Antibody variants against a phage protein from Cyanophyceae

The target is a phage protein from Cyanophyceae: MKVGDLVRLKQPFRPTITSPETFYFGKVAGIIATESDPEVLVYLCNSDGSEIYVDELGYQAIYSFRLDEVEC

The starting antibody Fv, numbered sequentially along each chain, is: VH: EVQLVESGGGLIQPGGSLRLSCSASEFLYYGAPLTWVRQAPGKGLEWVSIIRNRTSSEYADSVKGRFSISRDDSRNTLYLQMNSLRAEDTAVYYCARGTLYIKEGILVMVLDIWGQGTMVTVSS VL: QSALTQPPSASGSPGQSVTISCTGTRSDIGDDGYVSWYQQHPGKAPKLIISEVNKRPSGVPARFSGSKSGNRASLTVSGLQTEDEADYYCSSLDRKIFVVVFGTGTKVTVL

The two are predicted to dock like this:
Amino acid sequence: MKVGDLVRLKQPFRPTITSPETFYFGKVAGIIATESDPEVLVYLCNSDGSEIYVDELGYQAIYSFRLDEVEC
Amino acid sequence: EVQLVESGGGLIQPGGSLRLSCSASEFLYYGAPLTWVRQAPGKGLEWVSIIRNRTSSEYADSVKGRFSISRDDSRNTLYLQMNSLRAEDTAVYYCARGTLYIKEGILVMVLDIWGQGTMVTVSS
Amino acid sequence: QSALTQPPSASGSPGQSVTISCTGTRSDIGDDGYVSWYQQHPGKAPKLIISEVNKRPSGVPARFSGSKSGNRASLTVSGLQTEDEADYYCSSLDRKIFVVVFGTGTKVTVL
């Protein structure tokens, strides 16, 4: 798993209640390791990664998942 | 406008426990980093704890082992369980929502939404 | 946990400019880290006024500006107004543990 990889979210994800969309895929933005288990940071995207979610504030916000919450 | 509201503060004796709650006005924060920041009377802001996903959390050294952060996304609520409280834990406790993103290859986090705080006083 | 270093106070008369410094370490501000600034009026929650060194969120007056050189950042409040009397905190992401850290805070007084 590396930056730019497309991953499937094992549970469909809504970033906010006001979001019109539910996301099934993410594009890997990074992997971080701390005292806890490794975290995968992803952009939320469509099925081929061509459309990246932009939040209400205009950010391409990234979201953290455990490795066991995503699959390649 | 999105609002965060803290509750559960109060007066407690040293060694006691309190649980703080932070409720959001909207269900905007399923995966957003959520943070507790405290401010002792007359002092500056001190980061306390963060939860970046459902289970990944970090704590300030001063509270590690005594405090536990958790979130219930179905209730749109963040919690801070505070055990073995000490006088130095006396502070206003804020919850804040973070936005994590990348700018020019660099990871950035800002705290763009804050609650108004709840006061915790630890005194005999 | 590291804290970013700020002067404890700064002051100016209405219409003047006040500049507040913020000095960090390699793991937060460093050469390529970003800095945010928060304003806090007495009895109120902090409010984000600058992000990404010099970017103002919507609704923040143009008299607030930021800059950075190496591990030192600055907030400038030009055209100082009485409502600018507040505490100001810089902030950055600590990239070793991926949490936000704050500066020690600066009380700005409008004379």

All structures, and all verdicts on whether a change helps, harms or maintains binding, are computed rather than measured.

1. We begin with heavy Arg52 to Lys, Glu58 to Tyr, Leu100 to Arg and Ile102 to Lys, and predicted affinity falls. Heavy Lys52 keeps the salt bridge to target Glu39, while heavy 58 switches its hydrogen bond from target Thr34 to Glu39. Heavy 100 loses target Leu41, and heavy 102 loses target Ile62. Charged side chains probably suit this hydrophobic patch poorly. The starting antibody remains the working design.

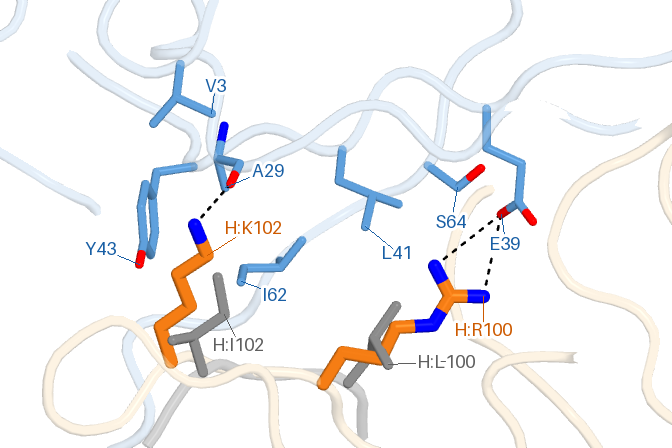
Heavy Leu100 to Arg and Ile102 to Lys near target Ala29, Leu41 and Ile62, with old side chains gray, new ones orange and target residues blue. Each close-up shows one of several predicted models, with close polar atoms joined by dashes; some don't hold up in repeat predictions, and the text doesn't count them.

2. Heavy Leu28 to Thr, Tyr30 to Arg, Gly31 to Asn and Leu100 to Ala give a variant that ranks lower. Heavy Thr28 and Asn31 gain hydrogen bonds to the backbones of target Arg14 and Ser64, respectively. Heavy Ala100 keeps the backbone bond to target Ile62 but no longer rests against Leu41 and Ile62, a loss that may outweigh those gains.

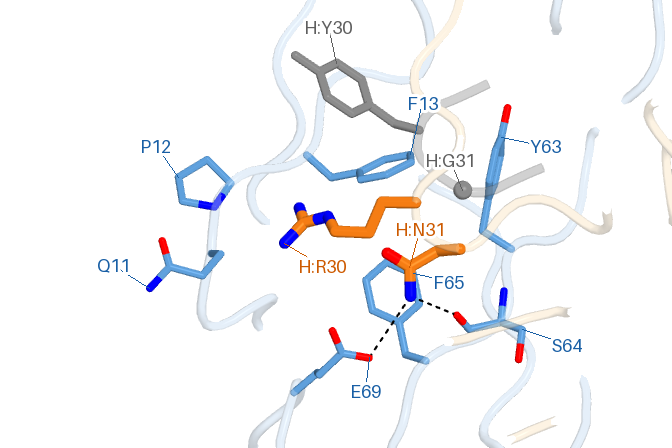
Heavy Gly31 to Asn and Tyr30 to Arg beside target Phe13, Ser64 and Phe65.

3. Heavy Leu28 to Thr, Tyr30 to Arg and Gly31 to Asn now accompany light Pro57 to Gln. Predicted affinity rises, and this becomes the working design. Where glycine offered little, heavy Asn31 nestles against target Phe13, Ser64 and Phe65 and hydrogen-bonds to the Ser64 backbone. Heavy Thr28 meets target Pro15, while light Gln57 only grazes target Tyr59. Keeping heavy Leu100 plausibly explains the contrast with variant 2, although the light chain differs too.

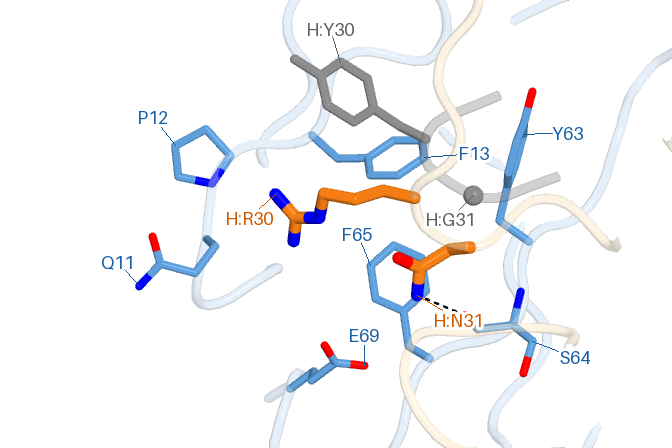
Heavy Gly31 to Asn and Tyr30 to Arg beside target Phe13, Ser64 and Phe65.

4. With heavy Phe27 to Tyr, Arg52 to Lys, Arg54 to Tyr and Ser56 to Val, the antibody is expected to be a much weaker binder. Heavy 52 and 56 still engage target Glu39, and neither tyrosine finds a lasting partner. The damage may be indirect: heavy Arg30 loses target Phe13, and heavy Asn31 loses packing and a hydrogen bond at target Ser64.

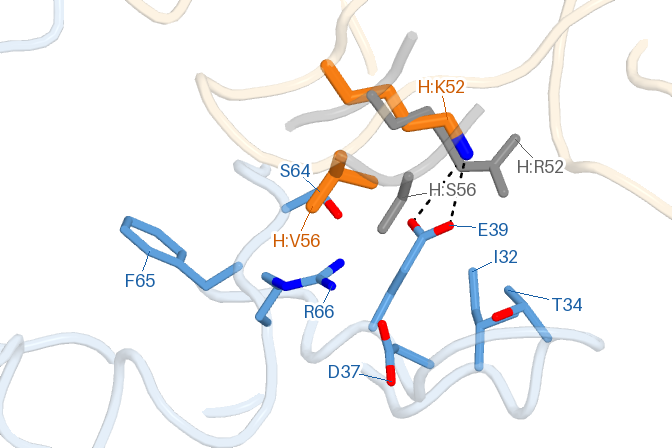
Heavy Arg52 to Lys and Ser56 to Val near target Glu39 and Ser64.

5. Heavy Thr28 to Asp with Arg54 to Gly ranks far lower. Heavy 28 loosens its contact with target Pro15, and heavy Asn53 loses its hydrogen bond to target Ser64. Glycine removes a positive charge near target Arg66, but its flexibility may unsettle the loop.

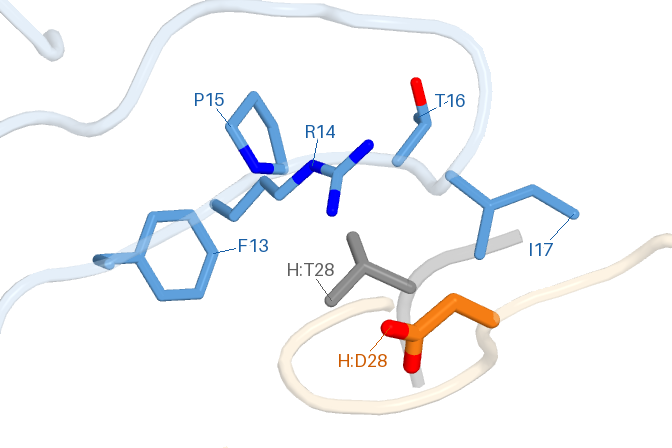
Heavy Thr28 to Asp alongside target Pro15 and Ile17.

6. The single replacement heavy Leu107 to Phe is predicted to improve binding and joins the working design. Leucine lay against target Leu41; phenylalanine covers both Leu41 and Ile62, and light Phe98 now reaches target Leu41 as well. The larger ring appears to fill this hydrophobic patch more completely.

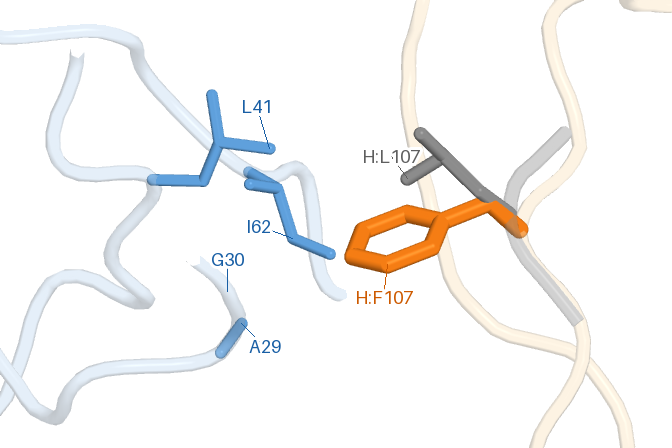
Heavy Leu107 to Phe facing target Leu41 and Ile62.

7. Next come heavy Asn31 to Glu and Ser56 to Trp. Predicted affinity falls sharply. Heavy Trp56 spreads over target Thr34, Asp37, Pro38, Glu39 and Arg66, but gives up serine's hydrogen bond to Glu39. Heavy 31 and Asn53 both lose their hydrogen bonds to target Serine 64. Extra surface contact apparently cannot compensate for these well-placed polar links.

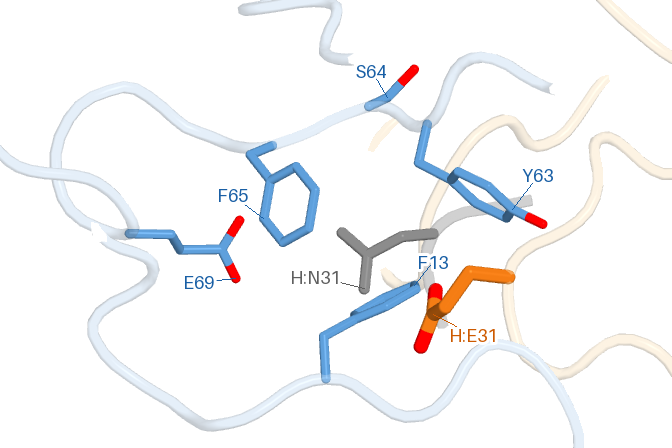
Heavy Asn31 to Glu near target Phe13, Tyr63 and Ser64.

8. The variant with heavy Thr99 to Ser and Tyr101 to Arg is inferior by the score. Both original residues lean on target Tyr59. The serine lets go, while the arginine stays and adds a hydrogen bond. Losing threonine's methyl group or tyrosine's ring may cost more than that bond returns.

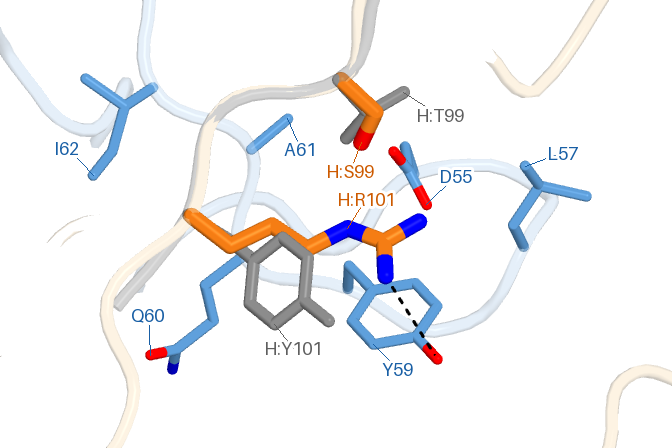
Heavy Tyr101 to Arg and Thr99 to Ser around target Asp55 and Tyr59.

9. Heavy Ser56 to Gly and Phe107 to Asp are predicted to impair binding severely. Glycine forfeits the hydrogen bond to target Glu39, and aspartate abandons the packing against target Leu41 and Ile62, where a charge is probably unwelcome. A new salt bridge from heavy Arg54 to target Glu69 does not rescue the variant.

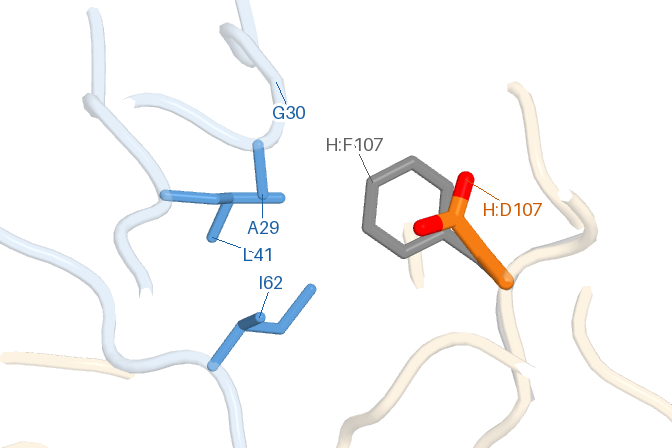
Heavy Phe107 to Asp facing target Leu41 and Ile62.

10. Combining heavy Thr28 to Met, Arg52 to Lys, Thr55 to Asp and Tyr101 to Met yields a far lower rank. Heavy Asp55 forms a salt bridge with target Arg66 but also approaches target Asp37, which may repel it. Heavy 28 loses its faint contact around target Pro15, while heavy 52 and 101 keep their partners. No single cause can be separated out.

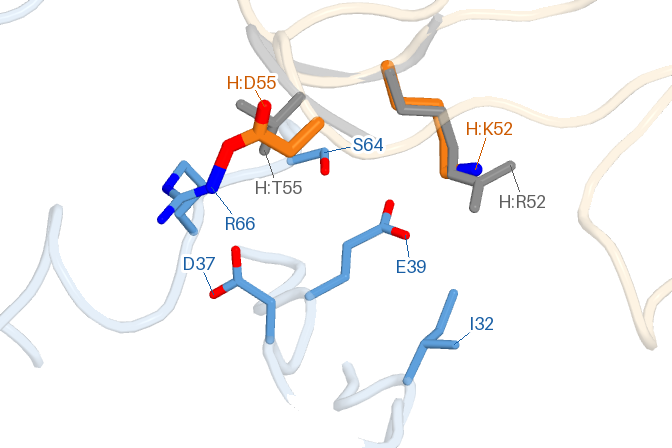
Heavy Thr55 to Asp and Arg52 to Lys near target Asp37, Glu39 and Arg66.

11. The variant with heavy Tyr29 to Ile and Asp112 to Ala is superior by the score and becomes the working design. Heavy 29 has no persistent target contact in either form, and heavy 112 eases away from target Leu57. The gains lie elsewhere: heavy Val2, Glu26 and Thr28 settle against target Glu56, Thr18 and Phe13, respectively. Removing an acid near target Asp55 and Glu56 might help, but the replaced residues' own contacts do not explain the result.

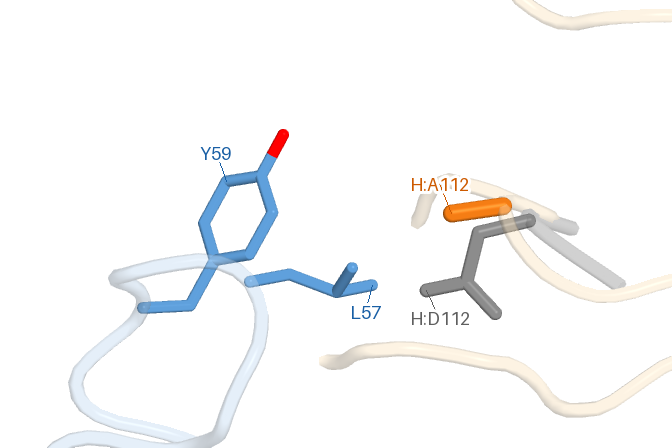
Heavy Asp112 to Ala beside target Leu57 and Tyr59.

12. After heavy Arg52 to Gln, Arg54 to Tyr, Thr55 to His and Ile102 to Phe, predicted affinity drops steeply. Neutral glutamine cannot keep the salt bridge to target Glu39, and heavy 55 moves its hydrogen bond from target Asp37 to Arg66. Heavy Phe102 still meets target Ile62, but heavy Thr28 and Arg30 both leave target Phe13. Several losses probably add up.

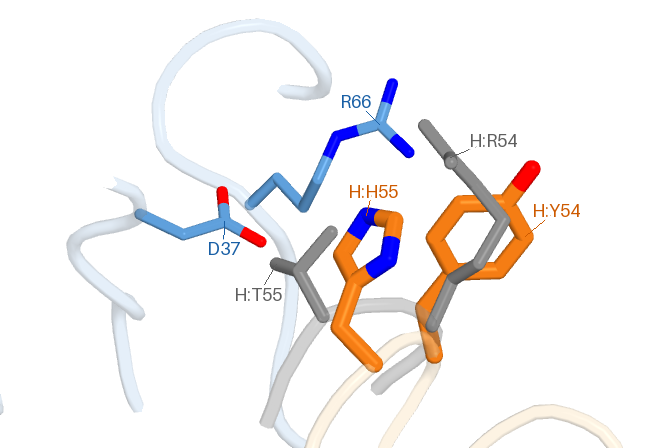
Heavy Arg54 to Tyr and Thr55 to His near target Asp37 and Arg66.

13. Heavy Thr55 to Glu plus Tyr101 to Arg is expected to give a weaker binder. Heavy Glu55 loses threonine's hydrogen bond to target Asp37 and lies against Arg66 without forming a salt bridge. Heavy Arg101 still touches target Tyr59, though, as in variant 8, it may be a poorer partner than an aromatic ring.

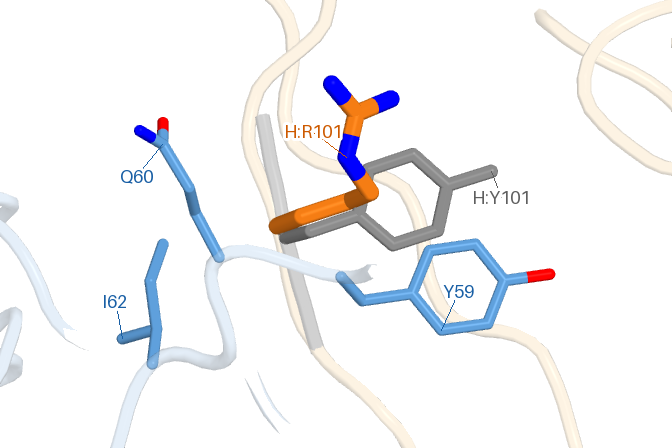
Heavy Tyr101 to Arg alongside target Tyr59, Gln60 and Ile62.

14. Now we take heavy Phe27 to Trp, Asn31 to Asp, Thr99 to Ser and Phe107 to Leu. The variant ranks far lower. Heavy Trp27 gains target Thr16, but heavy Leu107 gives up target Ile62, undoing variant 6. Heavy Asp31 loses the hydrogen bonds to target Ser64 and Glu69. Although shaped like asparagine, its side chain lacks a donor and may be repelled by that glutamate.

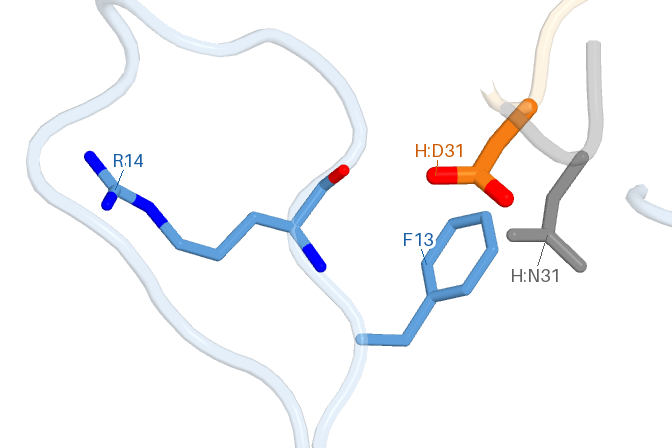
Heavy Asn31 to Asp near target Phe13 and Arg14, with the old binder laid onto the new pose.

15. On its own, heavy Phe107 to Ile is predicted to impair binding. Isoleucine merely brushes target Leu41 and misses Ile62, and light Phe98 also loses target Leu41, although heavy Ile102 picks up target Ala29. Together with the leucine and aspartate results, this suggests that the position needs the ring's reach as well as hydrophobicity.

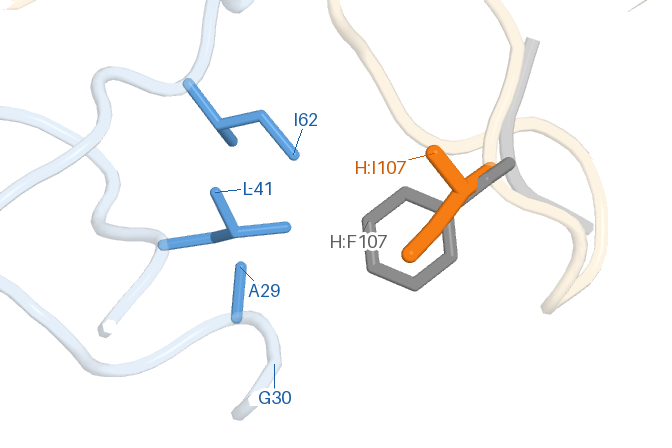
Heavy Phe107 to Ile facing target Ala29, Leu41 and Ile62.

16. Heavy Asn53 to His with Tyr101 to Lys is greatly inferior by the score. Histidine retains the packing along target Ser64, Phe65 and Arg66 and adds Glu39, but loses the hydrogen bond to Ser64. Lysine stays against target Tyr59. The missing bond, the missing tyrosine ring or both could be responsible.

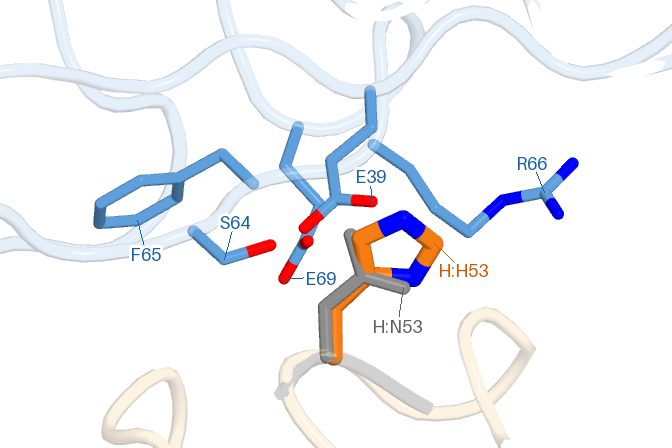
Heavy Asn53 to His near target Glu39, Ser64, Phe65 and Arg66.

17. With heavy Arg30 to Gly, Asn31 to Gly and Leu100 to Val, plus light Gln57 to Pro, predicted affinity falls. The backbone-to-backbone bonds with target Ser64 and Ile62 survive, but side-chain contacts thin out. Heavy 30 and 31 lose their packing against target Phe13, heavy Val100 falls short of target Leu41, and light Pro57 loses the hydrogen bond to target Tyr59.

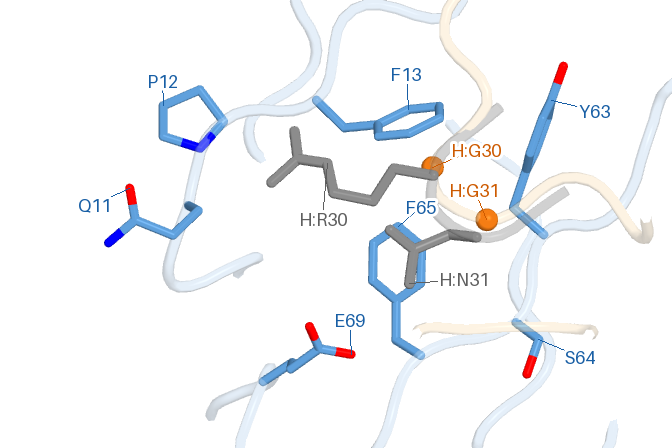
Heavy Asn31 to Gly and Arg30 to Gly beside target Pro12, Phe13 and Ser64.

18. Heavy Asn31 to Ser leaves predicted affinity about the same, and the working design keeps asparagine. Serine preserves the hydrogen bonds to the backbone of target Ser64 and the contact with Phe65, and gains Tyr63 while losing Phe13 and Glu69. A small, neutral donor aimed at target Ser64 therefore seems sufficient.

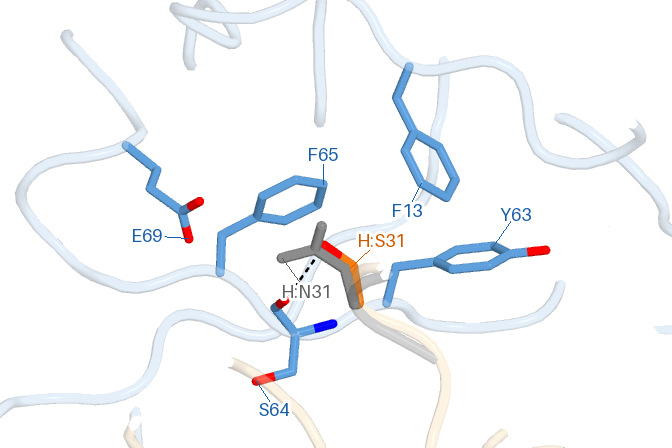
Heavy Asn31 to Ser near target Tyr63, Ser64 and Phe65.

The best design overall is variant 11, which ranks far above the start and has a confidently predicted interface. It carries heavy Leu28 to Thr, Tyr29 to Ile, Tyr30 to Arg, Gly31 to Asn, Leu107 to Phe and Asp112 to Ala, with light Pro57 to Gln.

Its sequence is: VH: EVQLVESGGGLIQPGGSLRLSCSASEFTIRNAPLTWVRQAPGKGLEWVSIIRNRTSSEYADSVKGRFSISRDDSRNTLYLQMNSLRAEDTAVYYCARGTLYIKEGIFVMVLAIWGQGTMVTVSS VL: QSALTQPPSASGSPGQSVTISCTGTRSDIGDDGYVSWYQQHPGKAPKLIISEVNKRQSGVPARFSGSKSGNRASLTVSGLQTEDEADYYCSSLDRKIFVVVFGTGTKVTVL

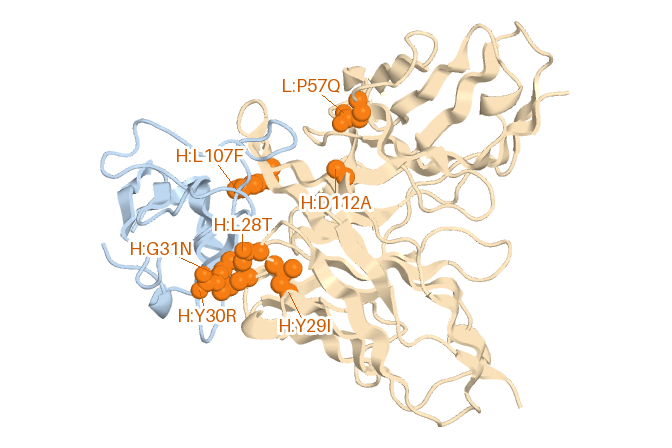
The whole final complex, with the target pale blue, the binder pale orange and side chains that differ from the start as orange spheres.

So what does this target want? The predictions favor generous hydrophobic cover over target Leu41 and Ile62, from heavy Leu100, Ile102 and Phe107 with light Phe98. The evidence is cleanest at heavy 107, where phenylalanine outranks both leucine and isoleucine. They also favor compact, neutral hydrogen-bonding partners for target Ser64: asparagine or serine at heavy 31 and, less certainly, asparagine at heavy 53.

Combined replacements suggest keeping heavy Thr28 and Arg30 by target Phe13, heavy Arg52 and Ser56 by target Glu39, and heavy Thr99 and Tyr101 against target Tyr59. In the final model, heavy Arg97 also forms salt bridges with target Asp55 and Glu56.

The predictions argue against charged or shortened side chains on the hydrophobic patch, acids at heavy 31 or 55, where the target has acids of its own, and added bulk that comes at the price of the hydrogen bonds to target Ser64.